# Substitutions in a nanobody against an anti-sigma factor antagonist

An arginine projected from a helix at the modelled binding site, its positive charge set beside a leucine and an isoleucine. It belonged to the target, an anti-sigma factor antagonist from Bacteroidota, and the binder was a nanobody. Nothing was measured in a laboratory: both the structures and the effects of substitutions were computed.

Target sequence: MGFSVKKEIFEKYTALTIGGSLDSSTAPQFGEEVKQVVTQNPQALVLYVEELSFMSSAGLRMLIFAKQKLGTTASLILVRPQEQLLETLRMTGLIFSVNIVDQYPE

Starting nanobody: QVQLVESGGGLAKPGGSLRLSCVATGTLFNIFAIGWYRQAPGKDRELVAEIFIPRALDYADSVKGRFTISRDDAKNAVYLQMSDLKSEDTAVYYCNIIKIRFVGGFFLEYDYWGQGTRVTVSS

Co-folded model of the target and the binder:
């Protein structure tokens, strides 16, 4: 269906639940959410991406931005990414900088 | 170093077709995305269509169903087949390559742009 992003702030992490298609027309909305989260210096940024069927180049560049802003002291966690996103993470090398899990927390 | 040369622009009537070509030369490793942007007079440059890794396609809503992007890796070329042209498609069209490298824990991003090819759609 259409693009969605929902932000939830928890004591030890901030979560973004992302669904639909993150294309060139919706990437700015995603980018603004990411910028807000990283300026708050969370211990972790958790992305629930099971319902995310497509991520554009702009969206993926925002993930790279987020990881660089979080640095080595905070985690970027992706929950249940679909195969297209996984392949892109492998090809860019970003897969070595993020944590991919089947569920979070736990 | 990457150099991009566009061709195929020109004058078209509404409902007409044009095919834009972009040929890339230079070091073409680590290509993250390759595609087309456009800039109309008085407007910001906007994405038209792109191919990014591994084989994903992204089109601006305004061109979906009318434009088709394709790639010829043997010729290091990308094409934009434009059909059912409208006056609002009038713009300078730019070829773009984005390269991303992961080095020493950092991502290095490089944007390469052609000089553009003009498309004019008018009666």
């Amino acid at each position: 269906m259409g693009f969605s992003v929902k932000k939830e702030i928890f004591e030890k992490y901030t979560a973004l639940t992302i669904g639909g298609s993150l294309d060139s027309s919706t990437a700015p909305q995603f980018g603004e959410e990411v910028k807000q989260v990283v300026t708050q210096n969370p211990q972790a940024l958790v992305l629930y991406v099971e319902e995310l069927s497509f991520m554009s180049s702009a969206g993926l560049r925002m993930l790279i931005f987020a990881k660089q802003k979080l640095g080595t002291t905070a985690s970027l966690i992706l929950v249940r990414p679909q195969e297209q996103l996984l392949e892109t993470l492998r090809m860019t090398g970003l897969i070595f900088s993020v944590n991919i899990v089947d569920q979070y927390p736990e | 170093q990457v150099q991009l040369v566009e061709s195929g622009g020109g004058l078209a009537k509404p409902g007409g077709s044009l095919r834009l070509s972009c040929v890339a030369t230079g070091t073409l490793f680590n290509i993250f995305a390759i595609g087309w942007y456009r800039q109309a007079p008085g407007k910001d440059r906007e994405l038209v269509a792109e191919i990014f890794i591994p084989r994903a396609l992204d089109y601006a809503d305004s061109v979906k169903g009318r434009f088709t992007i394709s790639r010829d890796d043997a010729k290091n070329a990308v094409y934009l087949q434009m059909s059912d042209l409208k006056s609002e498609d009038t713009a300078v069209y730019y070829c773009n390559i984005i390269k991303i490298r992961f080095v020493g824990g950092f991502f290095l991003e490089y944007d390469y742009w052609g000089q553009g090819t003009r498309v004019t759609v008018s009666s």

Residues are numbered sequentially along each chain, without an antibody numbering scheme. The target's arginine, R61, shared its helix with S57, L60, I64 and Q68. Loops carrying D23, S24 and F54 and a helical stretch from Q84 to T92 flanked it. Each candidate was compared with the parent sequence, the best design up to that point.

## F102Y

F102Y, in CDR3, left predicted binding essentially unchanged. The phenylalanine had only grazed the target's T92, G93 and S97, and the tyrosine grazed just S97. An added hydroxyl apparently had little to offer at so loose a contact, and the parent sequence was retained.

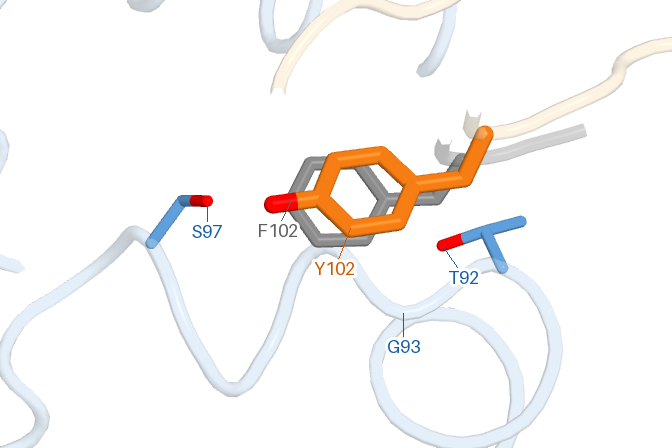
F102Y beside target T92, G93 and S97, with the old side chain in gray, the new one in orange and the target's residues in blue. Each close-up shows one of several predicted models, with close polar atoms joined by dashes; only those that persist from model to model count as bonds in the text.

## I98L

With I98L in CDR3, the nanobody was predicted to bind more tightly. Both isomers lay against the target's R61, whose long stem offers a surface for nonpolar side chains. Elsewhere, the binder's E50 gained a hydrogen bond to the backbone of target S57, while its F32 and F52 exchanged some packing partners. Moving the side chain's branch point may have let the interface settle differently. This candidate became the parent sequence.

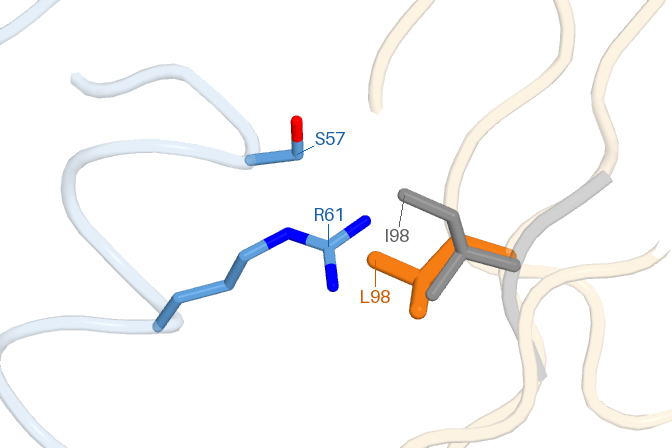
I98L with target S57 and R61.

## E109Y

The CDR3 substitution E109Y brought a predicted loss. Glutamate had both rested against the target's R61 and formed a salt bridge with it, whereas tyrosine lay against target I64 instead. The new nonpolar contact seemed a poor exchange for a complementary charge, and E109 was kept.

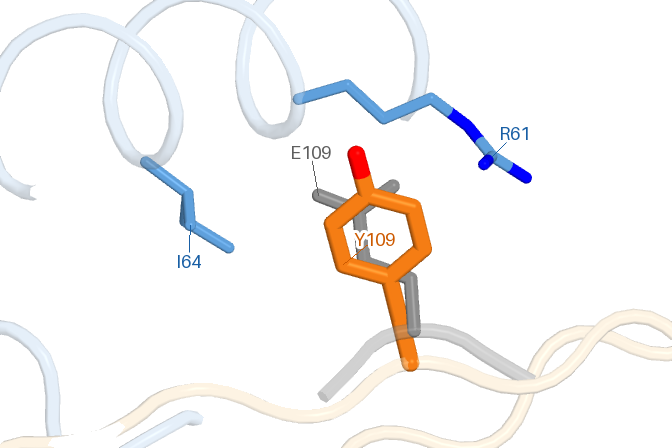
E109Y with target R61 and I64.

## F52L, A56G and F102Y

Combining F52L and A56G in CDR2 with F102Y in CDR3 was predicted to boost binding. The binder's F52 had spread across target M55, S56, S57, L60 and T88, while the smaller leucine met F54, S56 and S57. Glycine 56 only brushed target F54, against which alanine had packed, and Y102 lightly touched target T92 and S97.

The binder's F32 also picked up target S57, L60 and T88 while releasing M91, so a trimmer CDR2 may have made room for it. F102Y alone had been neutral earlier, which pointed toward the CDR2 pair, but neither member was isolated. All three substitutions entered the parent sequence.

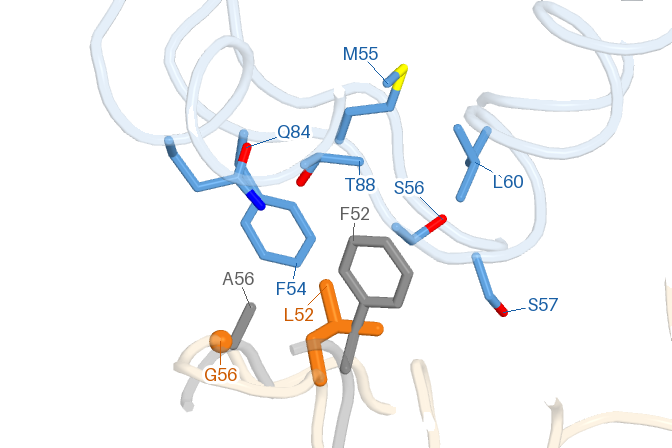
F52L and A56G among target F54, M55, S56, S57, L60, Q84 and T88.

## A33G

Predicted binding was weaker with A33G in CDR1. Alanine had made only slight contact with the target's S57, and glycine made no lasting contact at all. The hydrogen bond from binder E50 to the S57 backbone also disappeared, suggesting that the methyl group helped hold its surroundings in place. Alanine stayed.

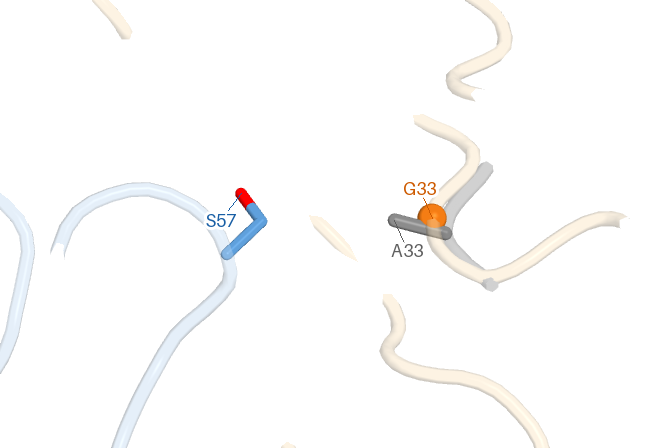
A33G next to target S57.

## I100L

I100L, in CDR3, produced a large predicted loss and was discarded. Leucine met the same target residues as isoleucine, L60, I64 and T92, and although binder F107 lost touch with target S97, other contacts appeared. The contacts therefore did not explain the size of the effect. Isoleucine branches closer to the backbone, and that shape may have suited this patch or steadied the loop.

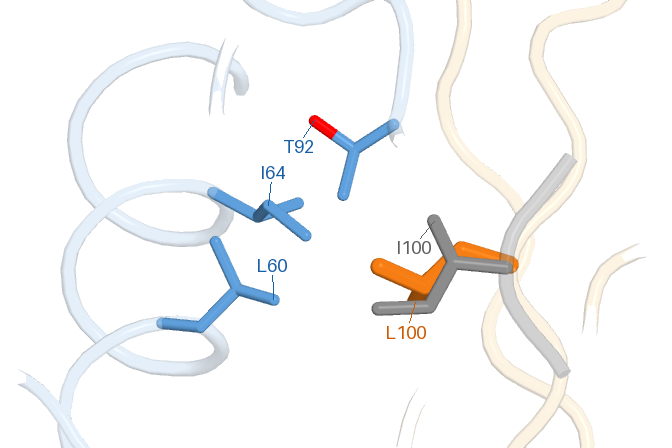
I100L against target L60, I64 and T92.

## P54Y

The candidate carrying P54Y in CDR2 was predicted to bind more weakly. Proline had skimmed the target's E87 and M91, whereas tyrosine packed against Q84 and hydrogen-bonded to the backbone of target M55. The salt bridge between binder R55 and target E87 was lost. Giving up proline's rigidity may have cost more than the new contacts returned, and the parent sequence stood.

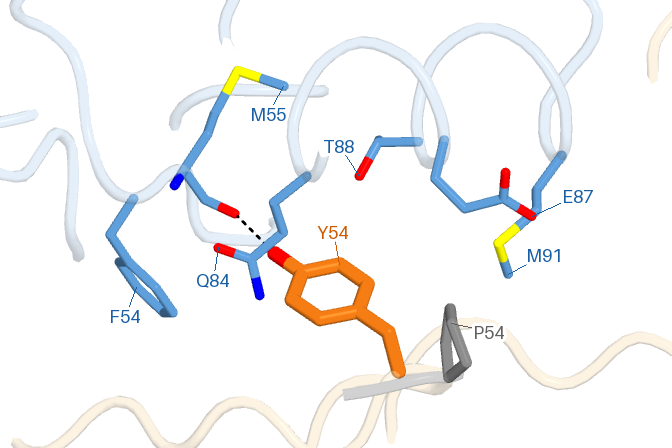
P54Y with target F54, M55, Q84, E87, T88 and M91.

## G56M

G56M, also in CDR2, was predicted to diminish binding sharply. Where glycine had scarcely reached the target's F54, methionine pressed against both F54 and Q84, and binder R55 again parted from target E87. A long side chain here probably crowded the loop out of its preferred position, so glycine remained.

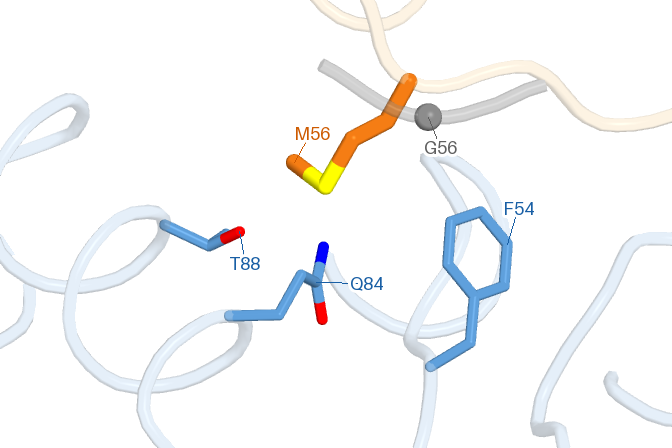
G56M with target F54, Q84 and T88.

## I100H

With I100H in CDR3, predicted binding was far weaker. Histidine kept the contact with the target's T92 but lost L60 and I64. A flat, polar ring was presumably a poor match for those aliphatic side chains. Since leucine had also fared badly, the position seemed to need a particular shape as well as hydrophobicity, and I100 was retained.

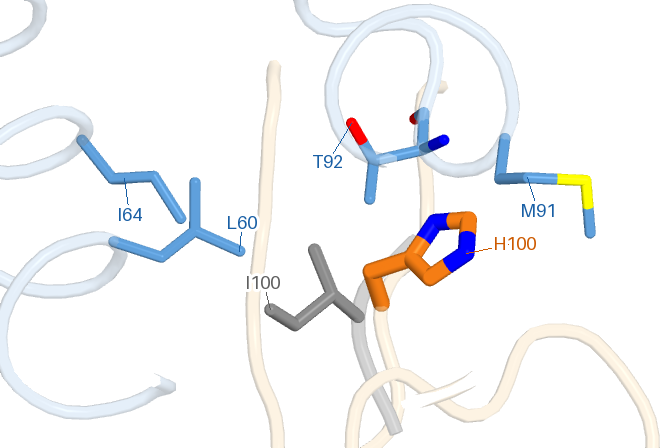
I100H with target L60, I64, M91 and T92.

## L52E, R55K and F107T

Together, L52E and R55K in CDR2 and F107T in CDR3 gave a predicted loss. Glutamate 52 still lay against target F54 and S56 and added a hydrogen bond to the S57 backbone, but lysine 55 did not reproduce arginine's salt bridge with target E87. Threonine 107 kept target I64 and a hydrogen bond to Q68, while giving up phenylalanine's packing against Q68, G93, L94 and S97. Placing a charge in the interface at position 52 may have been costly, but the effects could not be separated. None was carried forward.

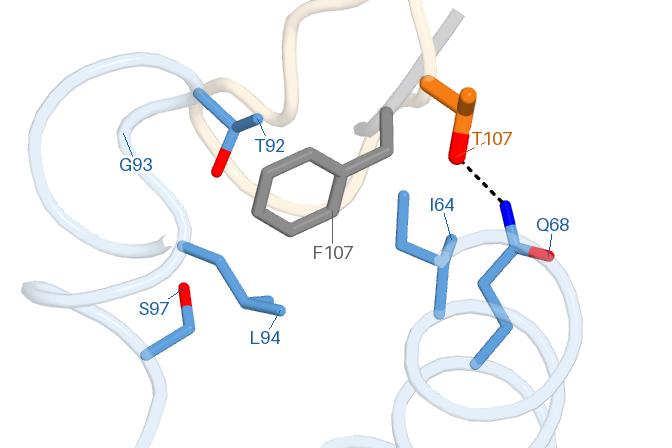
F107T with target I64, Q68, T92, G93, L94 and S97.

## L57A, D58N and Y102F

The candidate with L57A and D58N in CDR2 and Y102F in CDR3 was predicted to bind much more weakly and was dropped. Binder residue 57 touched target F54 only lightly in either form, and F102 lost tyrosine's faint contacts. Asparagine 58 removed a negative charge near the target's D23, but also lost aspartate's hydrogen bonds to the side chain and backbone of target S24. Those bonds may have outweighed the repulsion, although D58N was not tested alone.

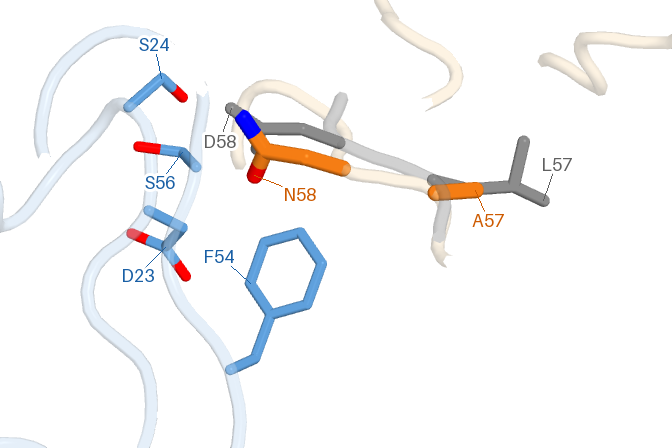
D58N and L57A with target D23, S24, F54 and S56.

## F107N

F107N, in CDR3, yielded a predicted gain. Phenylalanine had covered target I64, Q68, G93, L94 and S97, with a backbone hydrogen bond to Q68. Asparagine kept I64 and L94 and formed a hydrogen bond to S97. A well-placed polar group may have suited this partly polar surface better than a broad ring, and the earlier threonine had not made that bond. The candidate became the parent sequence.

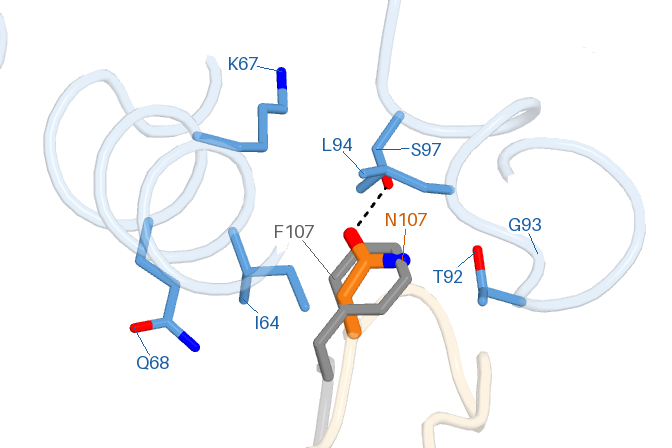
F107N with target I64, K67, Q68, T92, G93, L94 and S97.

## A33V, I53P and R101V

A33V in CDR1, I53P in CDR2 and R101V in CDR3 together made no appreciable difference to predicted binding. Valine 33 brushed target S57 and L60, and valine 101 lost arginine's slight contact with target T92. Proline 53 packed against target M91 and T92 and made a backbone hydrogen bond to T88, where isoleucine had merely grazed M91. However, binder F32 lost target S57, L60 and T88, so gains and losses may have cancelled. The parent sequence was kept.

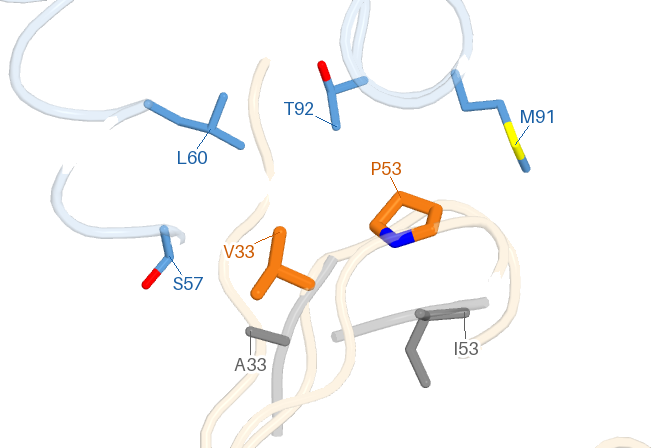
I53P and A33V with target S57, L60, M91 and T92.

## R55G, R101V and V103A

Predicted binding stayed about level with R55G in CDR2 plus R101V and V103A in CDR3. Glycine 55 replaced the salt bridge to target E87 with a backbone hydrogen bond to Q84. Residue 101 still only grazed target T92, and residue 103 had no persistent contact before or after. These side chains appeared to contribute little, and the substitutions were not adopted.

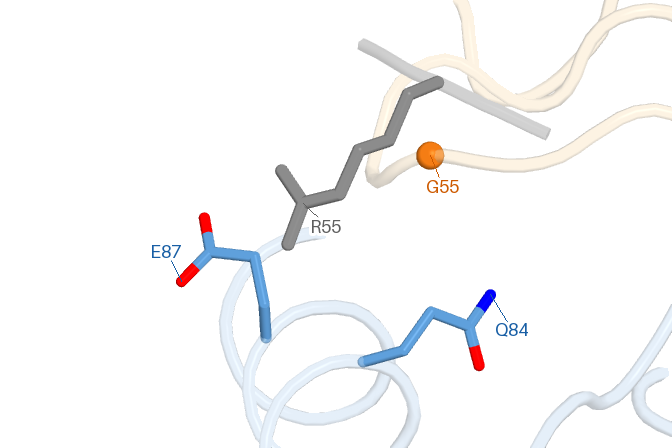
R55G with target Q84 and E87.

## E50Y, L57P and R101N

E50Y and L57P in CDR2, together with R101N in CDR3, were predicted to diminish binding severely. The binder's E50 had hydrogen-bonded to both the side chain and backbone of target S57, while its L57 and R101 had been marginal contacts. The candidate could not be placed reliably on the target, so its new contacts were unknown. A bulky ring at 50 or a backbone-constraining proline at 57 could have been responsible. It was set aside.

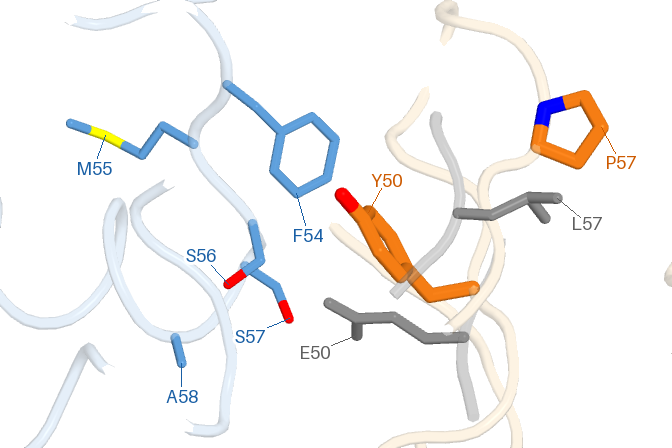
E50Y and L57P with target F54, M55, S56, S57 and A58.

## R55L

R55L, in CDR2, was predicted to bind about as tightly as the parent sequence, which was retained. Leucine gave up the salt bridge to target E87 and only skimmed Q84. That bridge thus seemed dispensable, and its disappearance was unlikely to explain the earlier predicted losses with P54Y and G56M.

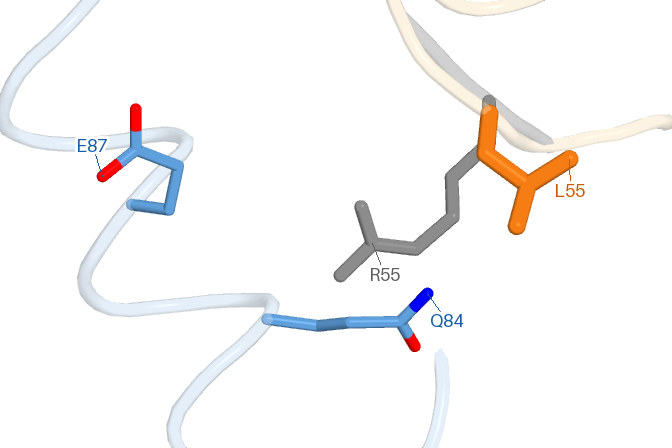
R55L with target Q84 and E87.

## What the target wants from a binder

The best design carried F52L, A56G, I98L, F102Y and F107N. It was predicted to bind far more tightly than the starting nanobody, with a confidently modelled interface.

Final nanobody: QVQLVESGGGLAKPGGSLRLSCVATGTLFNIFAIGWYRQAPGKDRELVAEILIPRGLDYADSVKGRFTISRDDAKNAVYLQMSDLKSEDTAVYYCNILKIRYVGGFNLEYDYWGQGTRVTVSS

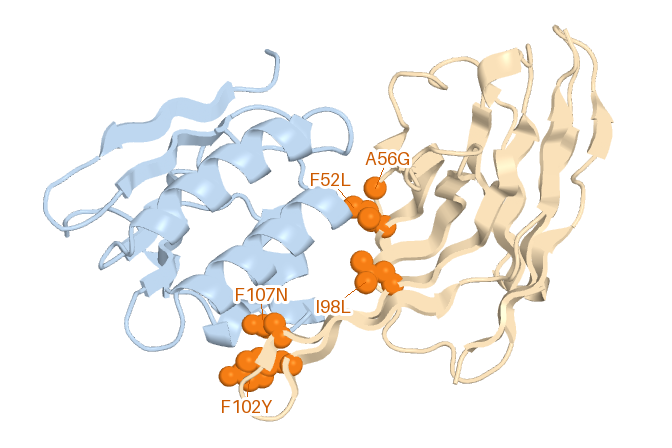
The final complex, with the target in pale blue, the binder in pale orange and the side chains that differ from the start as orange spheres.

The predictions favored nonpolar side chains of the right shape over the target's L60, I64 and T92: isoleucine at binder position 100, with F32 covering L60, T92 and their neighbors. At the target's R61, they favored leucine at 98 and a negative charge at 109, with binder D111 supplying another salt bridge. Polar anchors completed the interface, pairing binder E50 with target S57, D58 with S24, and N107 with S97. Of these, only the asparagine was supported by an isolated substitution.

Near the target's F54 loop, the predictions favored a compact CDR2, with leucine at 52, proline at 54 and glycine at 56. Binder positions 55, 101 and 103 appeared tolerant. The changes to avoid were bulky side chains at 54 or 56, glycine at 33, loss of the charge at 109, and replacement of I100, even by its isomer.